The target was an ImmA/IrrE family metallo-endopeptidase from Legionella pneumophila.

Target sequence: MRSNGFKVPPLSTETIYSTANEIRKRLHPSTSHFIDIVRVLEINLPLLIPEFVFEVCSVDELSNDHGRTYPEQMRIQIREDVYERAILGQGRDRFTLAHELGHLVLHPSVPFTHNTTNTSNMKIYENSEWQADTFASAFLMPDELIKDCINIEGIVRRCKVSISAAKVRSLRK

Starting minibinder: MKVSPDELFRILIKKVREKGLTLDEVKNDYGFKPESLEEFKNFLVKIAKEGGVKPEFVQLSDEELERLYRRMKRYLPWKFE

Modelled complex:
């Protein structure tokens, strides 16, 4: 679980799923079940949206952050080691990339208001990190790909995600 | 003054979009397969000039150059292979 997150207007699971499916179709019109999220961010999205900037940053630049999204700048930054592992097919790192895409899509105007240090009053549907995780889950594991999977391992294999991500997704079917 | 690897990659993508080409078609237009990092660097200097960046600002370390080569190679397959 990513720490804290920001309070944003609430979104239902259904709304996030619908949004993720629409974005996936725009960025990956093929019926292929595997989506190359690295290619999506590095090639497909920049071709579709000229203002979009994808950056691969050093560990020193991002420190403990695996990635950062600046929606007002149409910019996503990914830490170099995360980028390299995502290319190698590591499910956790591929999920991180999809998570940052979720921020870009769902959080185009993060409120300027100060970060609240007390997130205990924030409902789950108002949590920016939960929303981005939910987007990433649906983006990498759309219903059409997973409805025929017999078990968690089938989802992992077909969508190239971690076991924990596949478990969470399967519980929400 | 240093041009980042990401800036060079963005210049290539802009050229692809401006020409209305796929990456395979852009590859064919350039007709290149670098056989060394130096040949790849010469290609990057050409890309930088087309993007309005002075060649002397292409100051990539060997590590940066090799990483950028691997990134581009994923999308610009060589003629042989």
């Amino acid at each position: 679980m990513r720490s804290n997150g920001f309070k944003v207007p609430p979104l239902s699971t259904e709304t996030i799923y619908s949004t993720a499916n629409e974005i996936r179709k725009r960025l990956h019109p093929s019926t292929s079940h595997f989506i190359d999220i690295v290619r999506v961010l590095e090639i497909n999205l920049p071709l579709l949206i000229p203002e979009f900037v994808f950056e691969v940053c050093s560990v020193d630049e991002l420190s403990n952050d695996h990635g950062r999204t600046y929606p007002e700048q149409m910019r996503i930054q990914i830490r170099e080691d995360v980028y390299e592992r995502a290319i190698l097919g590591q499910g956790r790192d591929r999920f991180t990339l999809a998570h940052e895409l979720g921020h870009l899509v769902l959080h185009p105007s993060v409120p300027f208001t100060h970060n609240t240090t007390n997130t205990s009053n924030m409902k789950i549907y108002e949590n920016s990190e939960w929303q981005a995780d939910t987007f990433a889950s649906a983006f990498l594991m759309p219903d059409e790909l997973i409805k025929d999977c017999i078990n968690i391992e089938g989802i992992v294999r077909r969508c190239k995600v971690s076991i924990s991500a596949a478990k969470v997704r399967s519980l929400r079917k | 003054m240093k041009v980042s690897p990401d800036e060079l990659f963005r210049i290539l993508i802009k050229k692809v979009r401006e020409k209305g080409l796929t990456l395979d078609e852009v590859k064919n237009d350039y007709g290149f397969k670098p056989e060394s990092l130096e040949e790849f660097k010469n290609f990057l200097v050409k890309i930088a000039k087309e993007g309005g960046v002075k060649p002397e600002f292409v100051q990539l370390s060997d590590e940066e150059l090799e990483r950028l080569y691997r990134r581009m190679k994923r999308y610009l397959p060589w003629k042989f292979e």

Every structure and binding outcome here came from prediction, with nothing measured experimentally.

## Candidate 1: I13N and R67Y

Together, I13N and R67Y ranked far lower than the starting design. In the binder's first helix, Ile13 had rested against the target's Ile43, Pro46 and Leu47, while Arg67 in the fourth helix had formed a salt bridge with target Glu80. The variant could not be placed reliably. Either losing a hydrophobic side chain or losing the charge could have been responsible.

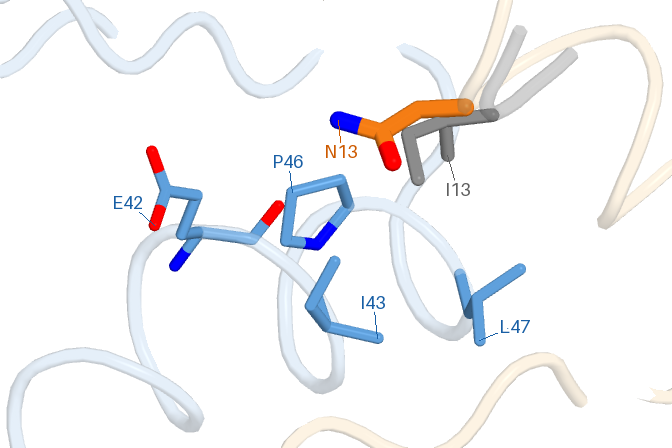
I13N overlaid on the earlier pose near target Ile43, Pro46 and Leu47, with the old side chain gray, the new one orange and target residues blue. Throughout, dashed lines are the polar contacts of just the one model drawn; a bond that most other predictions lack is treated as absent in the text.

## Candidate 2: R67L

R67L alone was predicted to weaken binding severely. Again the position of the binder was uncertain. Leucine cannot pair with the target's Glu80, which suggested that this salt bridge helped anchor the fourth helix. The starting design remained the current lead.

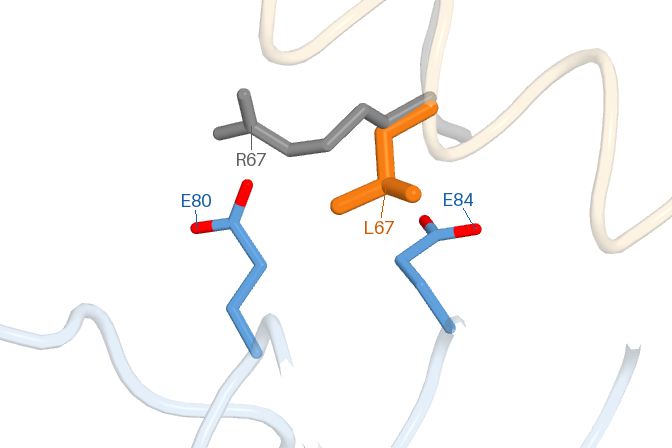
R67L overlaid on the earlier pose beside target Glu80 and Glu84.

## Candidate 3: D6N and Y75F

The pair D6N and Y75F was superior by the score and became the current lead. In the first helix, Asn6 kept the aspartate's contact with target Glu55 and its hydrogen bond to the Val56 backbone, without setting one negative charge beside another. Binder Arg10 gained a salt bridge to Glu55, though it also sat near the target's positive Arg75.

In the fourth helix, Phe75 kept contact with target Ile43 but gave up the tyrosine's contacts with Arg39 and Glu42, including a hydrogen bond to the latter. Relief of charge repulsion was a plausible benefit, but neither swap was tested alone.

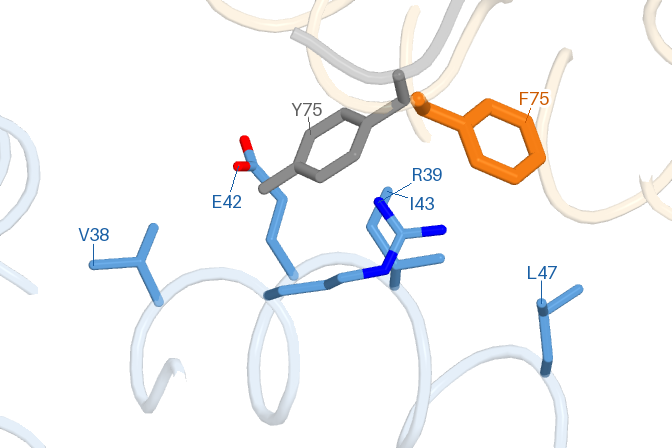
Y75F with target Arg39, Glu42 and Ile43.

## Candidate 4: R10N

Predicted affinity decreased with R10N. Binder Arg10 had lain against Val53 and paired with Glu55 on a target strand, whereas the shorter, neutral asparagine only grazed Val53 and Phe54. The arginine's reach and salt bridge apparently outweighed any repulsion from the target's Arg75.

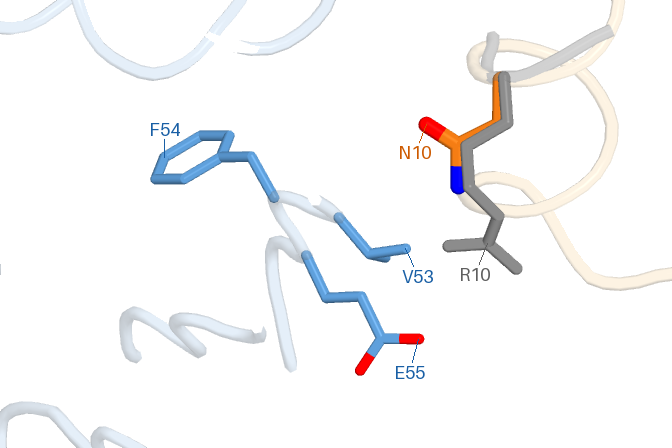
R10N beside target Val53, Phe54 and Glu55.

## Candidate 5: P77E

P77E was favored by the calculation and joined D6N and Y75F in the current lead. Neither residue at this fourth-helix position made a lasting contact with the target. Its neighbor Trp78, however, gained contacts with target Val38 and Arg39, plus a backbone hydrogen bond to Arg39. Binder Arg74 lost its own such bond, and binder Ile13 lost contact with target Leu47.

Proline disrupts helical hydrogen bonding, so replacing it may have let the end of the helix seat the tryptophan better.

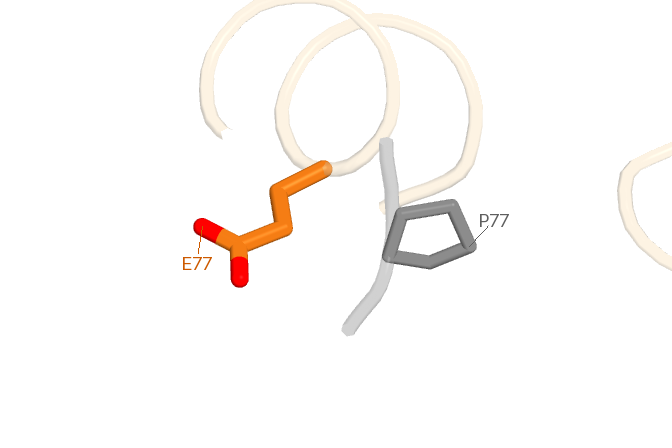
P77E, with no target residue close enough to be drawn.

## Candidate 6: R74A

R74A was inferior to the current lead by a wide margin. From the fourth helix, Arg74 had hydrogen-bonded to target Tyr83 and leaned on Ile87. Alanine reached neither and merely brushed target Ile43, while binder Phe9 lost contact with target Glu42. The site seemed to need a long side chain with a polar tip.

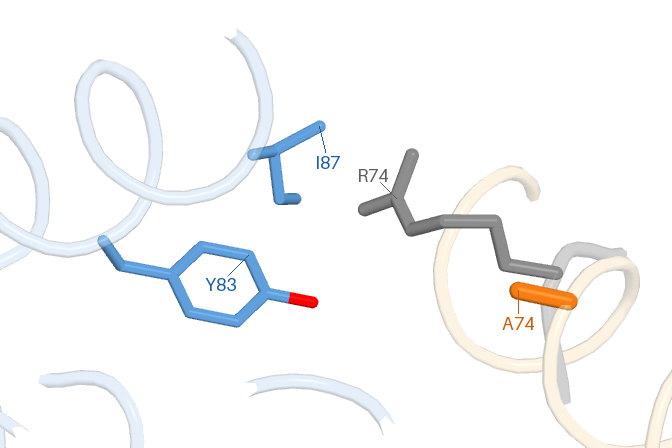
R74A with target Tyr83 and Ile87.

## Candidate 7: F9D and R74Q

The calculation strongly disfavored F9D combined with R74Q. No dependable arrangement of the complex emerged. Phe9, in the binder's first helix, had lain against target Glu42, so aspartate risked charge repulsion, while glutamine lacked the length and charge of Arg74. Their separate costs could not be determined.

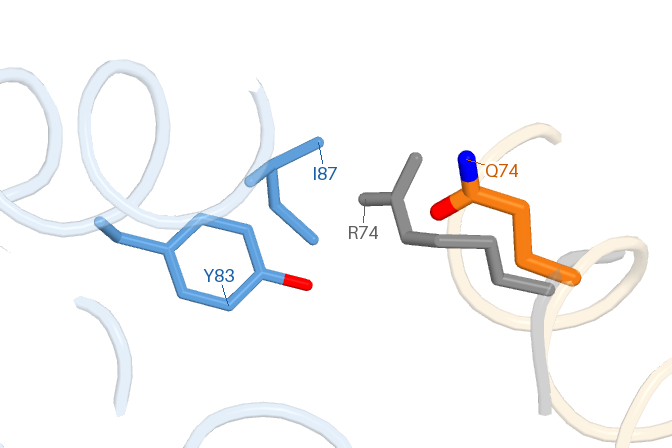
R74Q overlaid on the earlier pose near target Tyr83 and Ile87.

## Candidate 8: E81F

With E81F, predicted affinity decreased sharply. Glu81, at the binder's C-terminus, had formed a salt bridge with target Arg39, and phenylalanine found no stable partner. Binder Trp78 also lost its backbone hydrogen bond to Arg39 and its contact with target Glu42, suggesting that the terminal charge pair helped hold this end in place.

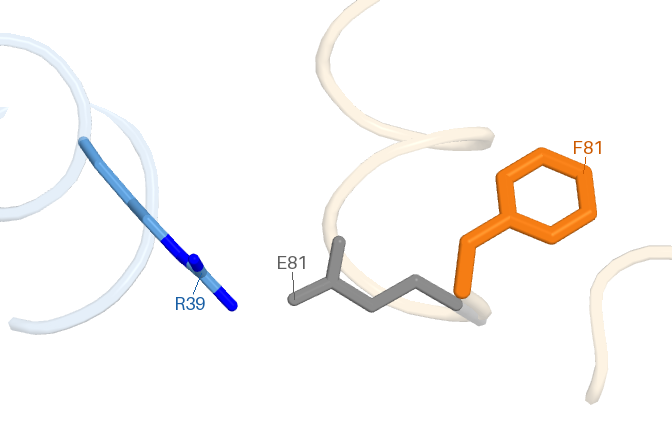
E81F beside target Arg39.

## Candidate 9: R71Q

R71Q ranked much lower than the current lead. Arg71, in the fourth helix, had formed a salt bridge with target Glu42 and touched Val56 and Tyr83. Glutamine kept Tyr83 but offered Glu42 only a hydrogen bond and missed Val56. Binder Arg74 picked up a salt bridge to Glu42, which apparently did not compensate, and binder Trp78 lost several contacts.

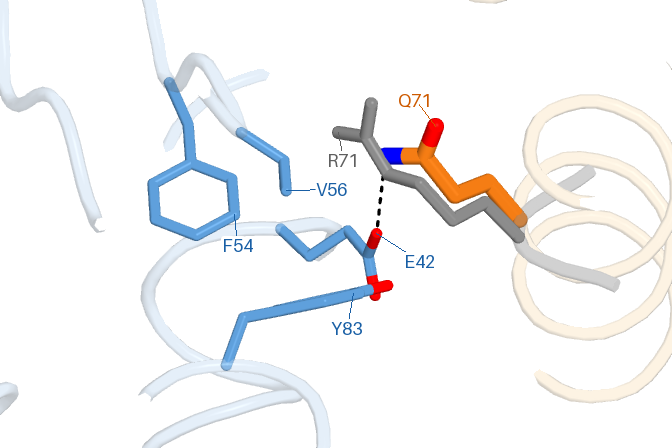
R71Q among target Glu42, Val56 and Tyr83.

## Candidate 10: F75L

F75L was predicted to weaken binding substantially. Leucine still touched target Ile43, but its neighbors rearranged. Binder Arg74 traded its hydrogen bond to target Tyr83 for salt bridges with Asp36 and Glu42, and binder Trp78 lost its Val38 contact and its backbone hydrogen bond to Arg39. The aromatic ring may have positioned the helix in a way that leucine could not.

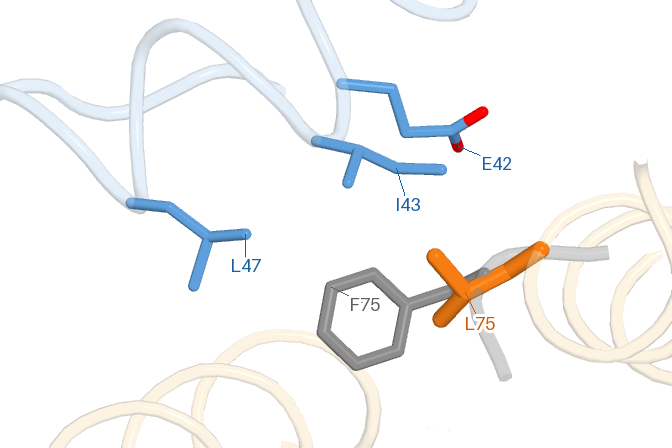
F75L near target Glu42, Ile43 and Leu47.

## Candidate 11: R67H and F75M

Combining R67H with F75M gave a candidate far inferior by the score. The binder shifted on the target. His67 hydrogen-bonded to target Glu84 in place of the salt bridge to Glu80. Met75 still met target Ile43, but Trp78 lost contacts with Val38, Arg39 and Glu42 and gained one with Asn44. Both positions had proved sensitive alone, so both may have contributed.

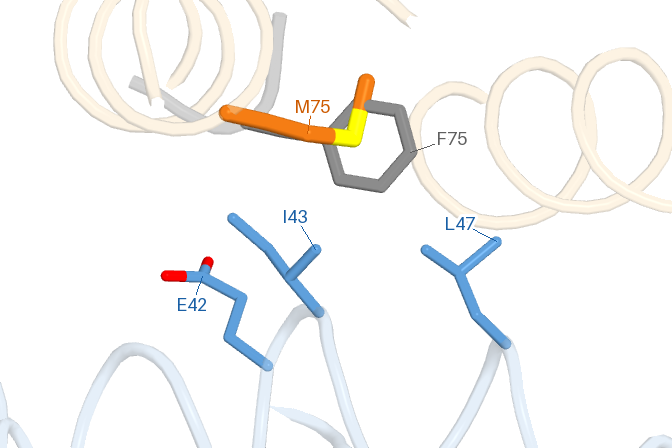
F75M near target Glu42, Ile43 and Leu47.

## Candidate 12: W78Y

W78Y was disfavored relative to the current lead. Binder Trp78 had spanned Val38, Arg39, Glu42 and Ile43 on a target helix. The smaller tyrosine ring covered only Arg39 and Ile43, and both the backbone hydrogen bond and binder Glu81's salt bridge to Arg39 disappeared. This patch appeared to suit the broader indole.

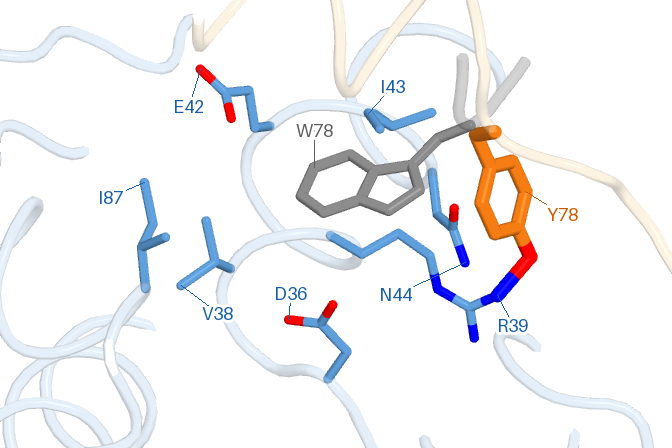
W78Y with target Val38, Arg39, Glu42 and Ile43.

## Candidate 13: E81L

E81L ranked lower than the current lead. Like phenylalanine, leucine removed the salt bridge to target Arg39 and made no consistent contact of its own. The milder penalty fitted with Trp78 keeping its contacts this time, and both results pointed to a preference for an acidic side chain.

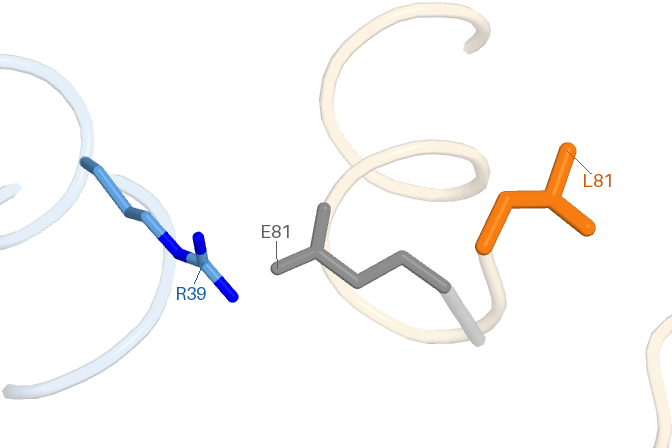
E81L beside target Arg39.

## Candidate 14: F9D and R67K

Predicted affinity decreased greatly with F9D and R67K. Lys67 preserved the salt bridge to target Glu80, but Asp9 had no lasting contact with the target, and binder Trp78 lost touch with target Glu42. Placing an acid near Glu42 looked the likelier cause, although a cost from the lysine could not be excluded.

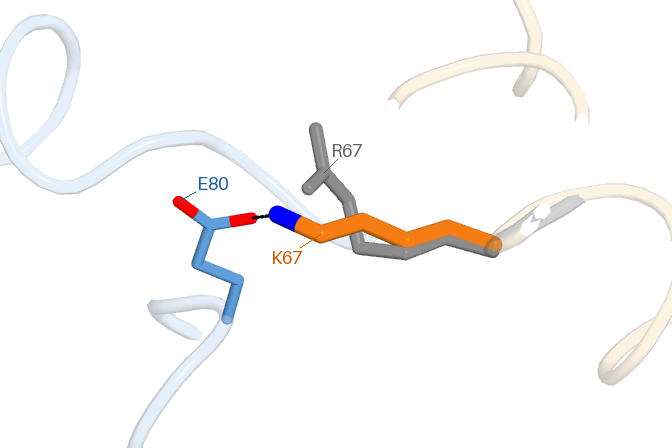
R67K beside target Glu80.

## Candidate 15: F9Q and R10A

F9Q together with R10A was inferior by the score. Gln9 only skimmed target Glu42, and Ala10 lost the arginine's contacts with Val53 and Glu55. Binder Trp78 also lost contact with Glu42. Since R10N alone had been unfavorable, this result said little about the separate cost of glutamine.

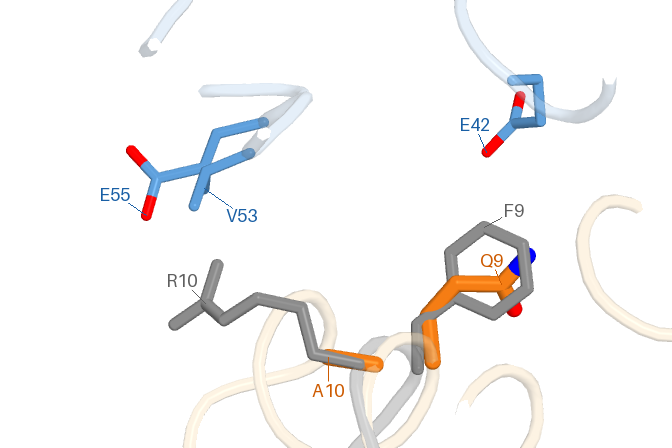
F9Q and R10A near target Glu42, Val53 and Glu55.

## Candidate 16: R74H

R74H was heavily disfavored by the calculation. Histidine retained contact with target Ile87 but not the hydrogen bond to Tyr83, and binder Arg17 lost its hydrogen bond to the backbone of target Pro46. Taken with the alanine result, this suggested that touching Ile87 was insufficient without arginine's reach and polar end.

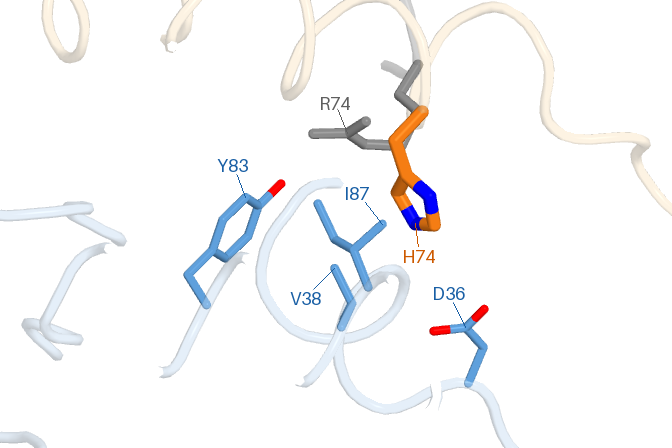
R74H with target Tyr83 and Ile87.

## Candidate 17: N6I and E81S

The candidate carrying N6I and E81S ranked far lower. Its placement on the target was unreliable. Isoleucine has no side-chain group to hydrogen-bond with the backbone of target Val56, and serine has no charge to pair with Arg39. Contacts at both ends of the binder chain were at risk, and neither swap could be singled out.

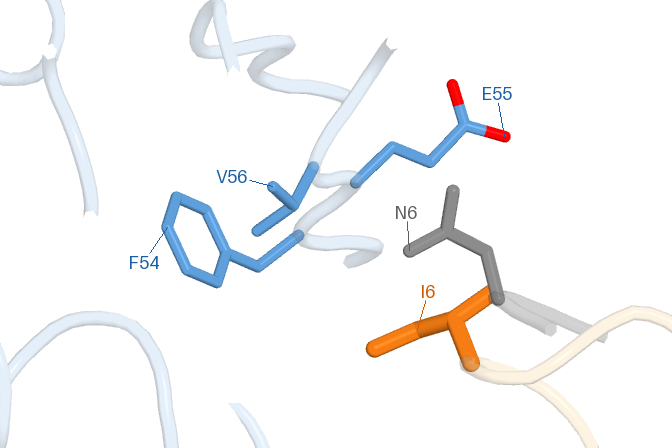
N6I beside target Phe54, Glu55 and Val56.

## Candidate 18: R17L

R17L was predicted to strengthen binding and became the current lead. In the first helix, Arg17 had hydrogen-bonded to the backbone of target Pro46 and touched Leu47 and Pro50. Leucine gave up that bond and Pro50, settling against Pro46 and Leu47, a nonpolar patch that plausibly suited it better. Binder Arg71 gained a hydrogen bond to the backbone of target Phe54, while binder Ile13 and Lys79 lost contact with Pro46 and Leu47, respectively.

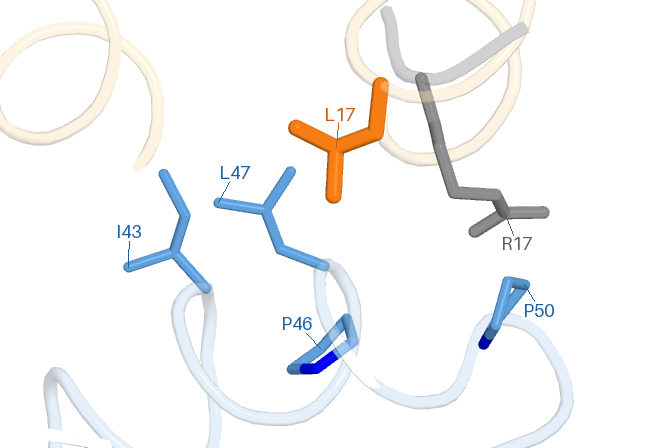
R17L with target Pro46, Leu47 and Pro50.

## What the predictions favored

The best design overall carried D6N, R17L, Y75F and P77E. It ranked far higher than the start, and its interface was predicted with confidence.

Final sequence: MKVSPNELFRILIKKVLEKGLTLDEVKNDYGFKPESLEEFKNFLVKIAKEGGVKPEFVQLSDEELERLYRRMKRFLEWKFE

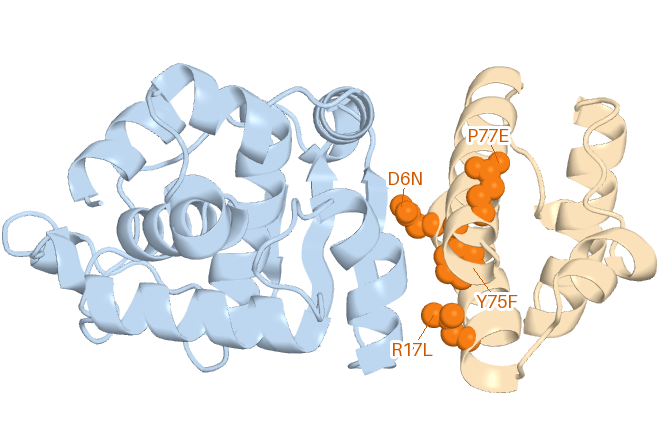
The final complex, with the target pale blue, the binder pale orange and side chains that differ from the start shown as orange spheres.

The predictions favored nonpolar side chains along the target helix running from Val38 to Leu47: binder Leu17 against Pro46 and Leu47, Phe75 against Ile43, and the broad Trp78 across Val38 to Ile43. Glutamate beat proline at binder position 77, probably through helix shape. Binder Phe9 beside target Glu42 also looked worth keeping, though it was only changed in pairs.

Around these contacts, the calculation favored long, well-matched charged residues. Binder Arg10, Arg67 and Arg71 paired with target Glu55, Glu80 and Glu42, respectively, binder Arg74 reached target Tyr83 and Ile87, and binder Glu81 paired with target Arg39. Neutral Asn6 bonded to the backbone of target Val56, although its benefit was never separated from that of Phe75.

The swaps to avoid were those that shortened or neutralized these four arginines, made position 81 hydrophobic, shrank the rings at 75 and 78 or, less certainly, put an acid at position 9. New salt bridges elsewhere did not rescue candidates that loosened Trp78's hold on the target.